Reshaping a minibinder against an actinomycete transcriptional regulator

An arginine on a loop is the landmark of this site on the target, a transcriptional regulator from Actinomycetes. The strands beside it carry more arginines, a histidine and a tyrosine, while a neighboring helix offers valine, leucine and threonine side chains.

The target sequence, possibly a single domain of the protein: MRLGHLERSIMETLWQHPDGMFAQQLADALPSKPAVTTVLTVLVRLSHKELVSRHREGRAHLYKATEDRDAFVAESMRVALDQAGDVEAAVMRFVGTVSPEVTAALRAALREHELDGDPR

The starting design, a helical minibinder of 89 residues: MSVYERARELALEYYRRIEEEFGEEGNEELLREIREFIEEVERGELTEDEIEFRADELLESAADYGEPIFRIVAEFARRVERIIRERNQ

All structures and outcomes here are computed predictions, not measurements. Each mutant is made from, and compared with, the best design so far, called the parent.

Problem. Binder Glu81, on helix 4, forms a hydrogen bond with target Thr37. What does p.Glu81Tyr do?

Solution. It is predicted to diminish binding greatly, and the parent stays. The mutant has no reliable placement on the target, so its contacts are unknown. A bulky ring may be unable to reproduce the carboxylate's bond to the threonine.

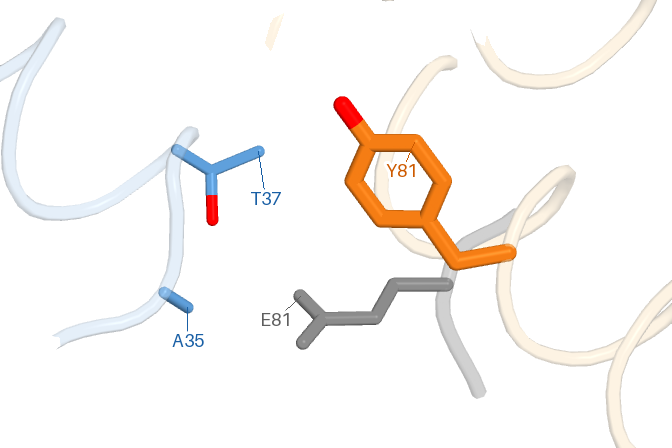
The p.Glu81Tyr site with target Ala35 and Thr37, showing the old side chain in gray, the new one in orange and target residues in blue. The close-ups each come from a single predicted structure, whose polar contacts are dashed; the discussion ignores those that don't recur across predictions.

Problem. Binder Asp64, on helix 3, makes a salt bridge with Arg54 on a target strand. How does p.Asp64Tyr fare?

Solution. The calculation strongly disfavors it, so Asp64 remains. The arrangement of the complex becomes uncertain. Tyrosine is large and neutral, and losing the charge pair is a likely cause.

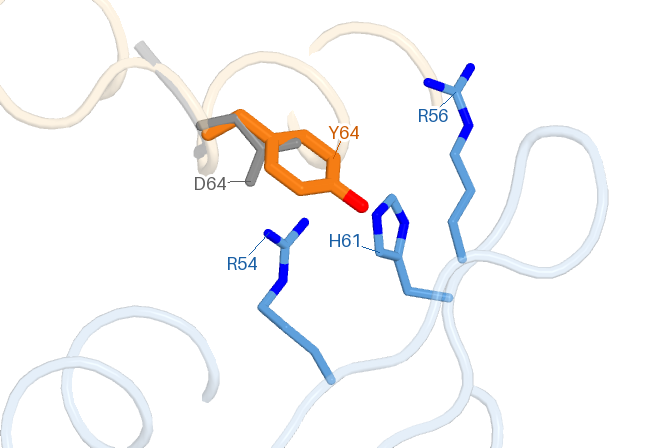
The p.Asp64Tyr mutant laid onto the parent's pose, with target Arg54, Arg56 and His61.

Problem. The binder's own Arg54, on helix 3, rests against the landmark residue, target Arg59, although both are positive. What follows from p.Arg54Asp?

Solution. The replacement is disfavored by the calculation and dropped. No dependable binding geometry emerges. The long arginine may supply packing that a short aspartate cannot, whatever their charges suggest.

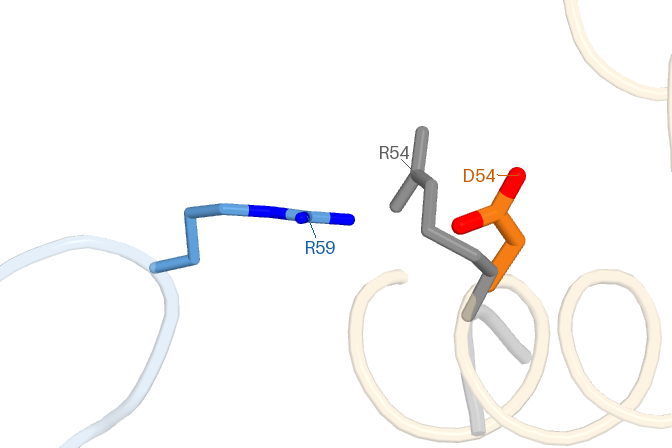
The p.Arg54Asp site with target Arg59.

Problem. Binder Ala74, on helix 4, has no consistent contact with the target. What is expected of p.Ala74Leu?

Solution. It is predicted to boost binding, and this mutant becomes the parent. Leu74 reaches target Thr37, while binder Asp56 loses touch with target Leu40 and binder Ala63 eases away from target Val44. Covering the threonine's methyl group with a nonpolar side chain may outweigh those losses.

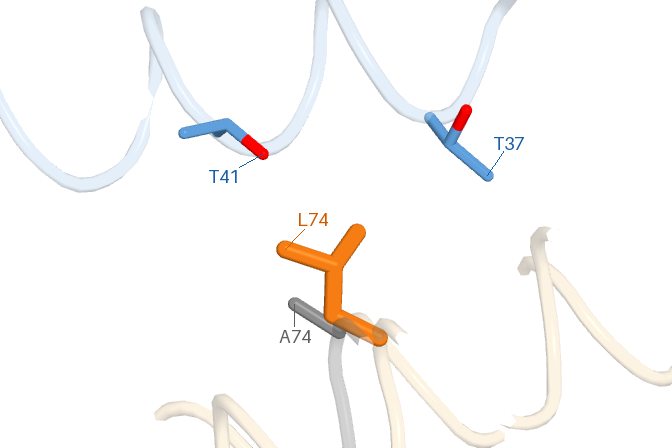
The p.Ala74Leu site with target Thr37 and Thr41.

Problem. Binder Arg54 still lies against the like-charged target Arg59. How does p.Arg54Tyr compare?

Solution. Predicted binding is diminished, and the arginine is kept. Tyrosine also leans on target Arg59, which gains a salt bridge with binder Glu57 but loses those with binder Glu36 and Glu40. Since neither an acid nor an aromatic ring helps, arginine may hold this patch in a better arrangement.

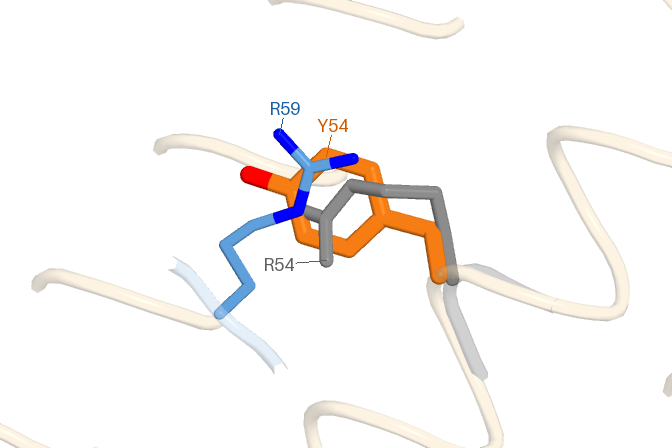
The p.Arg54Tyr site with target Arg59.

Problem. Binder Arg85, on helix 4, makes no lasting target contact. What does p.Arg85Ala do?

Solution. The prediction is essentially unchanged, and the parent stands. Alanine also stays clear of the target, so the position probably lies outside the interface.

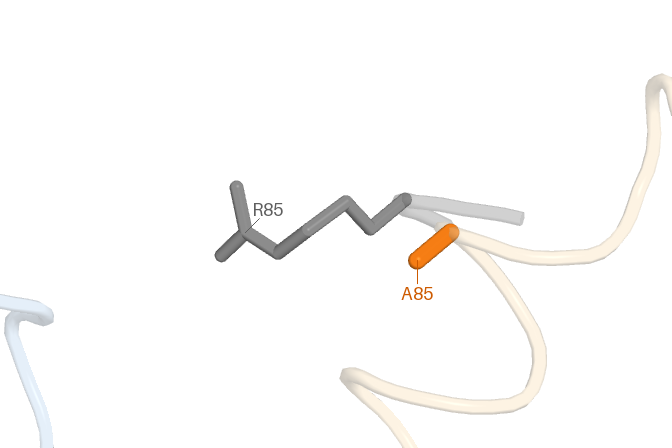
The p.Arg85Ala site, with no target residue near enough to draw.

Problem. Binder Glu40, on helix 2, forms a salt bridge with target Arg59. What happens with p.Glu40Tyr?

Solution. The calculation disfavors this mutant, and it is set aside. Tyr40 finds no stable partner on the target, and the bridge from binder Glu36 to target Arg59 disappears too. Lost negative charge or added bulk near the loop could be responsible.

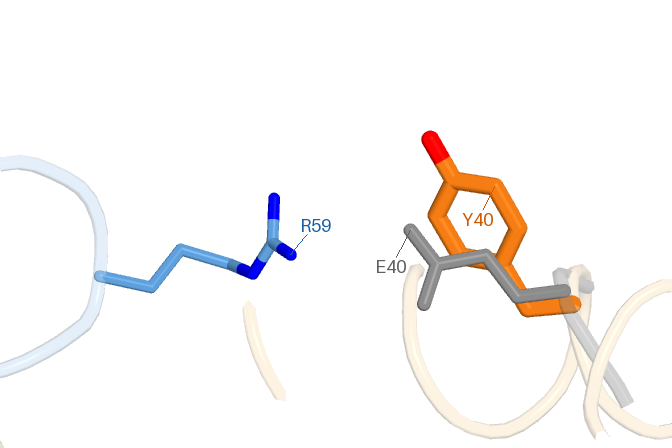
The p.Glu40Tyr site with target Arg59.

Problem. Binder Glu60, on helix 3, nestles against target Leu40, His61 and Tyr63. It hydrogen-bonds to the His61 backbone and to Tyr63, and its own backbone bonds to target Arg54. How does p.Glu60Asn fare?

Solution. It is predicted to diminish binding, so Glu60 stays. Asparagine hydrogen-bonds to target Arg54, His61 and Tyr63 and still touches Leu40, but gives up the bond to the His61 backbone and the packing against Tyr63. Glutamate's reach and charge seem to suit this pocket better than a short, neutral amide.

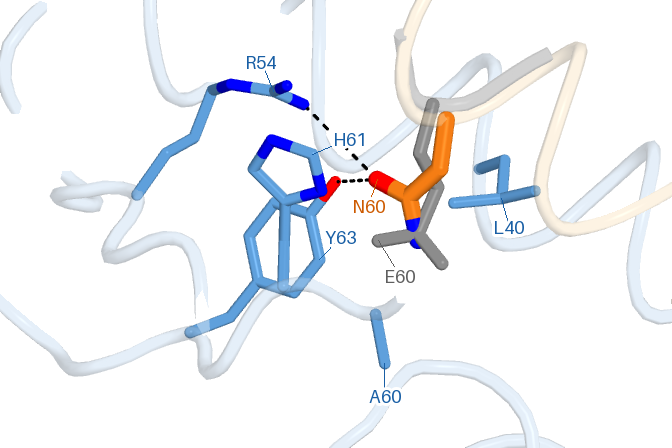
The p.Glu60Asn site with target Leu40, Arg54, Ala60, His61 and Tyr63.

Problem. Binder Glu57, on helix 3, sits against target Arg59. What is the effect of p.Glu57Trp?

Solution. It is heavily disfavored by the calculation and discarded. Tryptophan spreads over target Arg56, Arg59 and Ala60, so the contacts alone do not explain the drop. The large ring may crowd the polar loop.

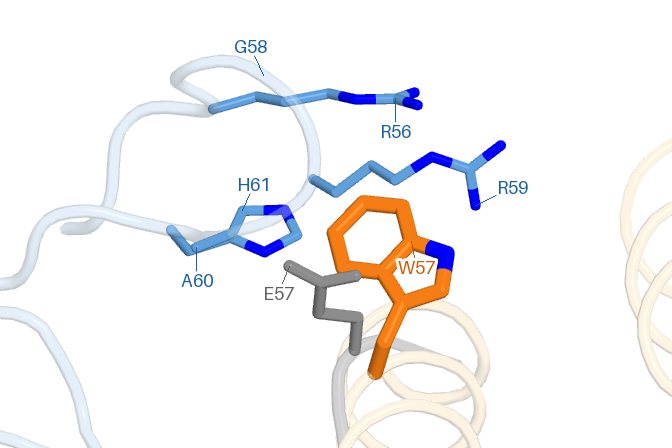
The p.Glu57Trp site with target Arg56, Gly58, Arg59, Ala60 and His61.

Problem. Binder Glu40 pairs with target Arg59, and p.Glu40Asp shortens that acid by one carbon. What results?

Solution. Predicted binding holds about level, and the parent is retained. Asp40 has no regular target contact and binder Glu36 loses its bridge to target Arg59, while binder Ser61 gains a hydrogen bond to target Arg56. Tyrosine loses the same bridges, so their loss alone is unlikely to explain its penalty. Aspartate's charge, its small size or the new bond may make the difference.

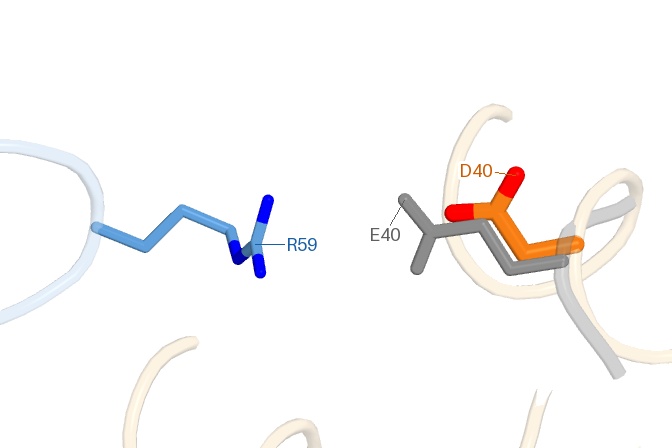
The p.Glu40Asp site with target Arg59.

Problem. Binder Glu57 touches target Arg59 without forming a salt bridge. How does p.Glu57Asn compare?

Solution. The calculation favors it, and Asn57 joins Leu74 in the new parent. Asparagine meets the same arginine, leaving no obvious explanation in the contacts. A compact polar side chain may simply fit more easily beside the loop.

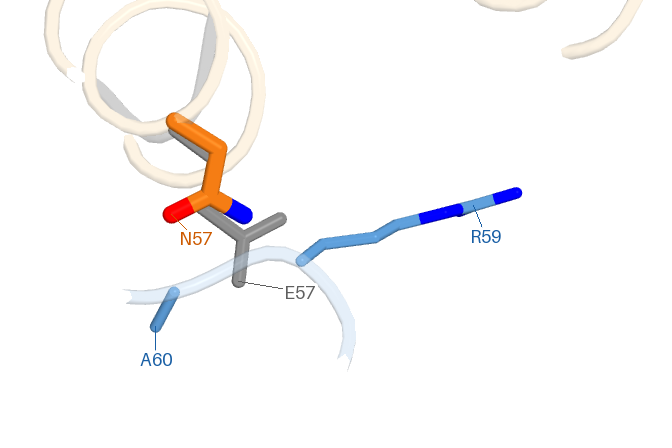
The p.Glu57Asn site with target Arg59 and Ala60.

Problem. Binder Asn57 now rests on target Arg59. What does p.Asn57Phe do?

Solution. Binding is predicted to diminish, and Asn57 is kept. The ring touches target Arg56, Arg59, Ala60 and His61, but binder Glu60 parts from target Ala60 and binder Phe70 from target Thr41. As with tryptophan, a broader footprint does not help, perhaps because bulk here disturbs how the binder sits.

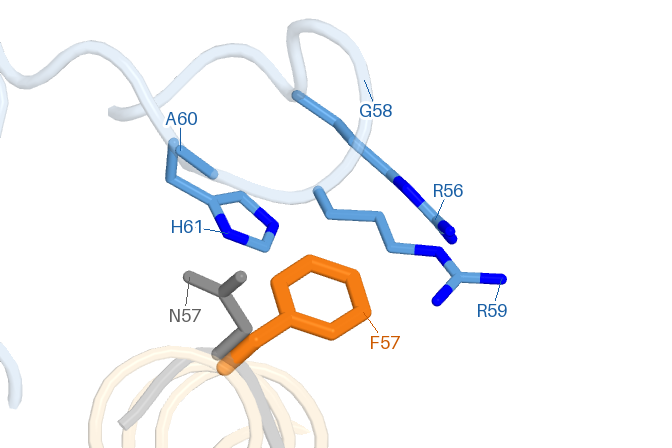
The p.Asn57Phe site with target Arg56, Gly58, Arg59, Ala60 and His61.

Problem. Binder Leu59, on helix 3, presses against Thr37 and Leu40 of the target helix. What follows from p.Leu59His?

Solution. Predicted binding is sharply diminished, so leucine remains. The mutant cannot be positioned with confidence. A polar imidazole is probably a poor substitute in this largely nonpolar contact.

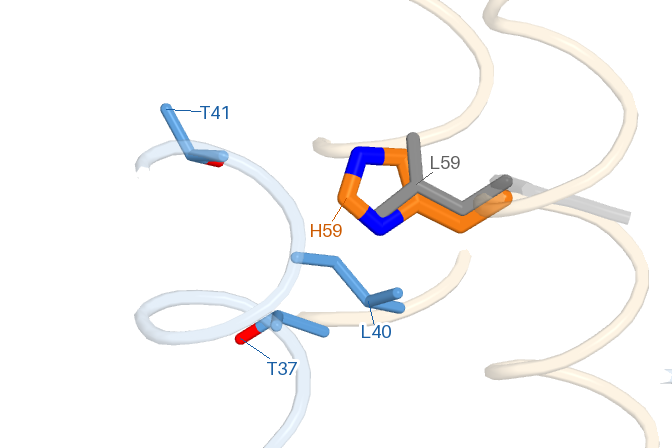
The p.Leu59His site with target Thr37, Leu40 and Thr41.

Problem. Binder Glu36, on helix 2, makes a salt bridge with target Arg59. How does p.Glu36Gly fare?

Solution. The calculation is largely indifferent, and the parent stays. Glycine makes no persistent target contact, which suggests that the bridge contributes little, as is common for charge pairs exposed to water.

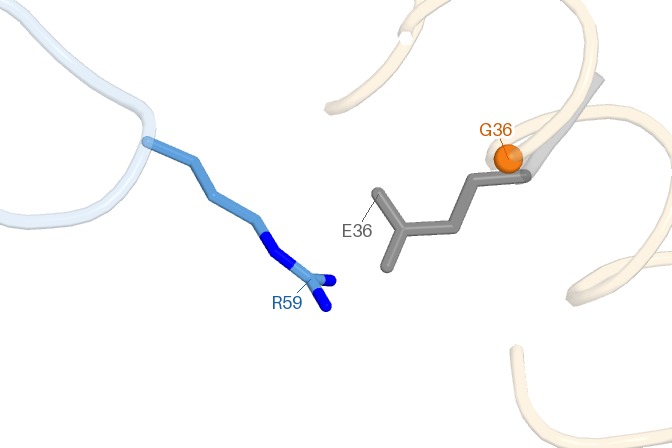
The p.Glu36Gly site with target Arg59.

Problem. Binder Glu60 lies among target Leu40, Ala60, His61 and Tyr63, with hydrogen bonds to target Arg54, His61 and Tyr63. What is expected of p.Glu60Arg?

Solution. This replacement is strongly disfavored by the calculation and is not kept. No trustworthy model of the complex results. A longer, positive side chain probably breaks the hydrogen-bond network and is repelled by the target's nearby arginines.

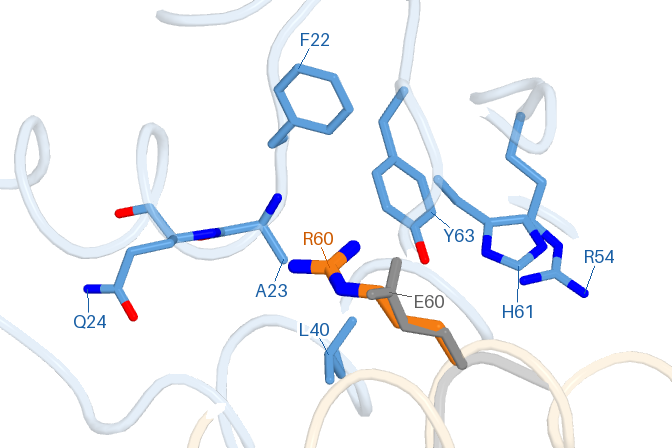
The p.Glu60Arg mutant laid onto the parent's pose, with target residues including Leu40, Arg54, His61 and Tyr63.

Problem. Binder Ala63, on helix 3, only grazes target Val44 and Arg54. What happens with p.Ala63Arg?

Solution. It is predicted to diminish binding, and alanine stays. The arginine lies against both residues and hydrogen-bonds to target Ser47, while binder Glu81 gains a bond to the backbone of target Thr37. Placing a positive charge next to target Arg54 may cost more than these contacts return.

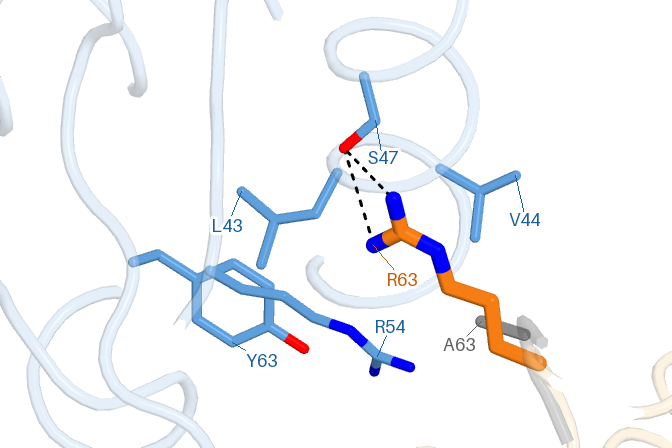
The p.Ala63Arg site with target Leu43, Val44, Ser47, Arg54 and Tyr63.

Problem. In the current parent, binder Leu74 lightly brushes target Thr37 and Thr41. How does p.Leu74Tyr compare?

Solution. The calculation disfavors it by a wide margin, so Leu74 is retained. Tyrosine does settle against target Thr37, and the contacts offer no clear cause. The space may suit a medium aliphatic side chain, with alanine too short and tyrosine too bulky.

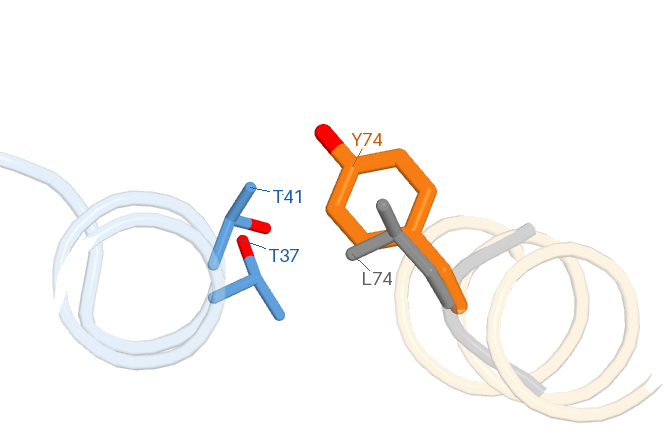
The p.Leu74Tyr site with target Thr37 and Thr41.

Problem. Binder Asp56, on helix 3, lies against target Val36. What is the effect of p.Asp56His?

Solution. It is predicted to boost binding, and the mutant becomes the parent. Histidine keeps the contact with target Val36, and binder Glu81 gains a hydrogen bond to the backbone of target Thr37. A mostly neutral ring is plausibly a better neighbor for valine than a carboxylate is.

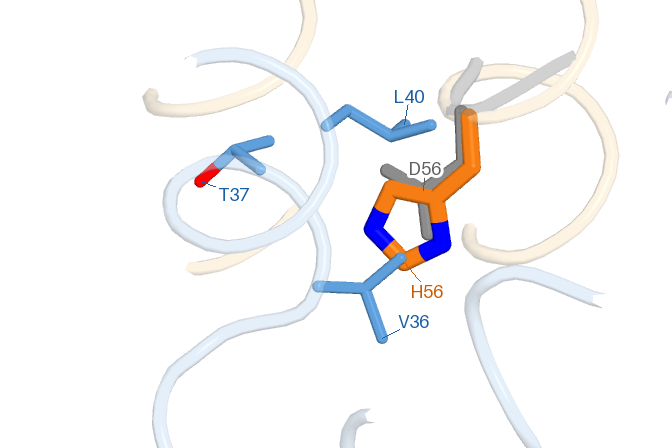
The p.Asp56His site with target Val36, Thr37 and Leu40.

The best design overall is p.Asp56His/p.Glu57Asn/p.Ala74Leu. The calculation strongly favors it over the starting design and models its interface with confidence.

Its sequence: MSVYERARELALEYYRRIEEEFGEEGNEELLREIREFIEEVERGELTEDEIEFRAHNLLESAADYGEPIFRIVLEFARRVERIIRERNQ

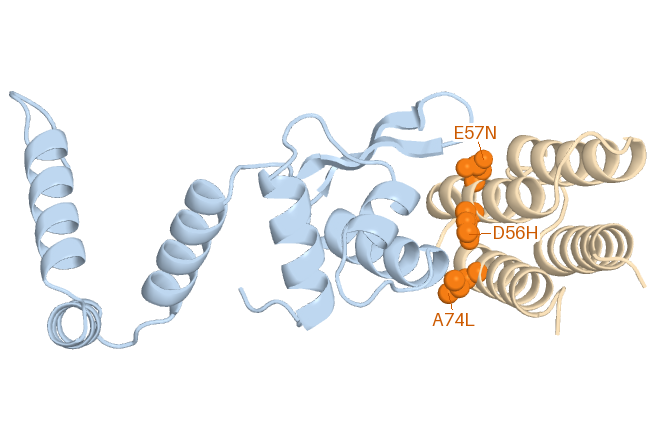
The whole final complex, with the target in pale blue, the binder in pale orange and side chains that differ from the start as orange spheres.

The predictions favor a binder that anchors helix 3 on the target's strands through acidic side chains. Binder position 60 prefers glutamate, which reaches the backbone of target His61 and the side chain of Tyr63, and binder Asp64 pairs with target Arg54. Along the target helix, they favor binder Leu59 against Thr37 and Leu40, binder Leu74 against Thr37, and binder His56 beside Val36, with binder Glu81 supplying hydrogen bonds to Thr37. Binder Phe70 and Arg78 also touch this helix, and binder Glu33 and Ser61 engage target Arg56, but these positions are untested.

Beside target Arg59, the calculation prefers a compact polar asparagine at binder position 57 and arginine at binder position 54, despite the like charge. The salt bridges from binder Glu36 and Glu40 appear dispensable. On the binder, the predictions argue against the aromatic side chains tried at positions 40, 54, 57, 64, 74 and 81, a polar ring at 59, and positive charge at 60 or 63, even where such a residue touches more of the target.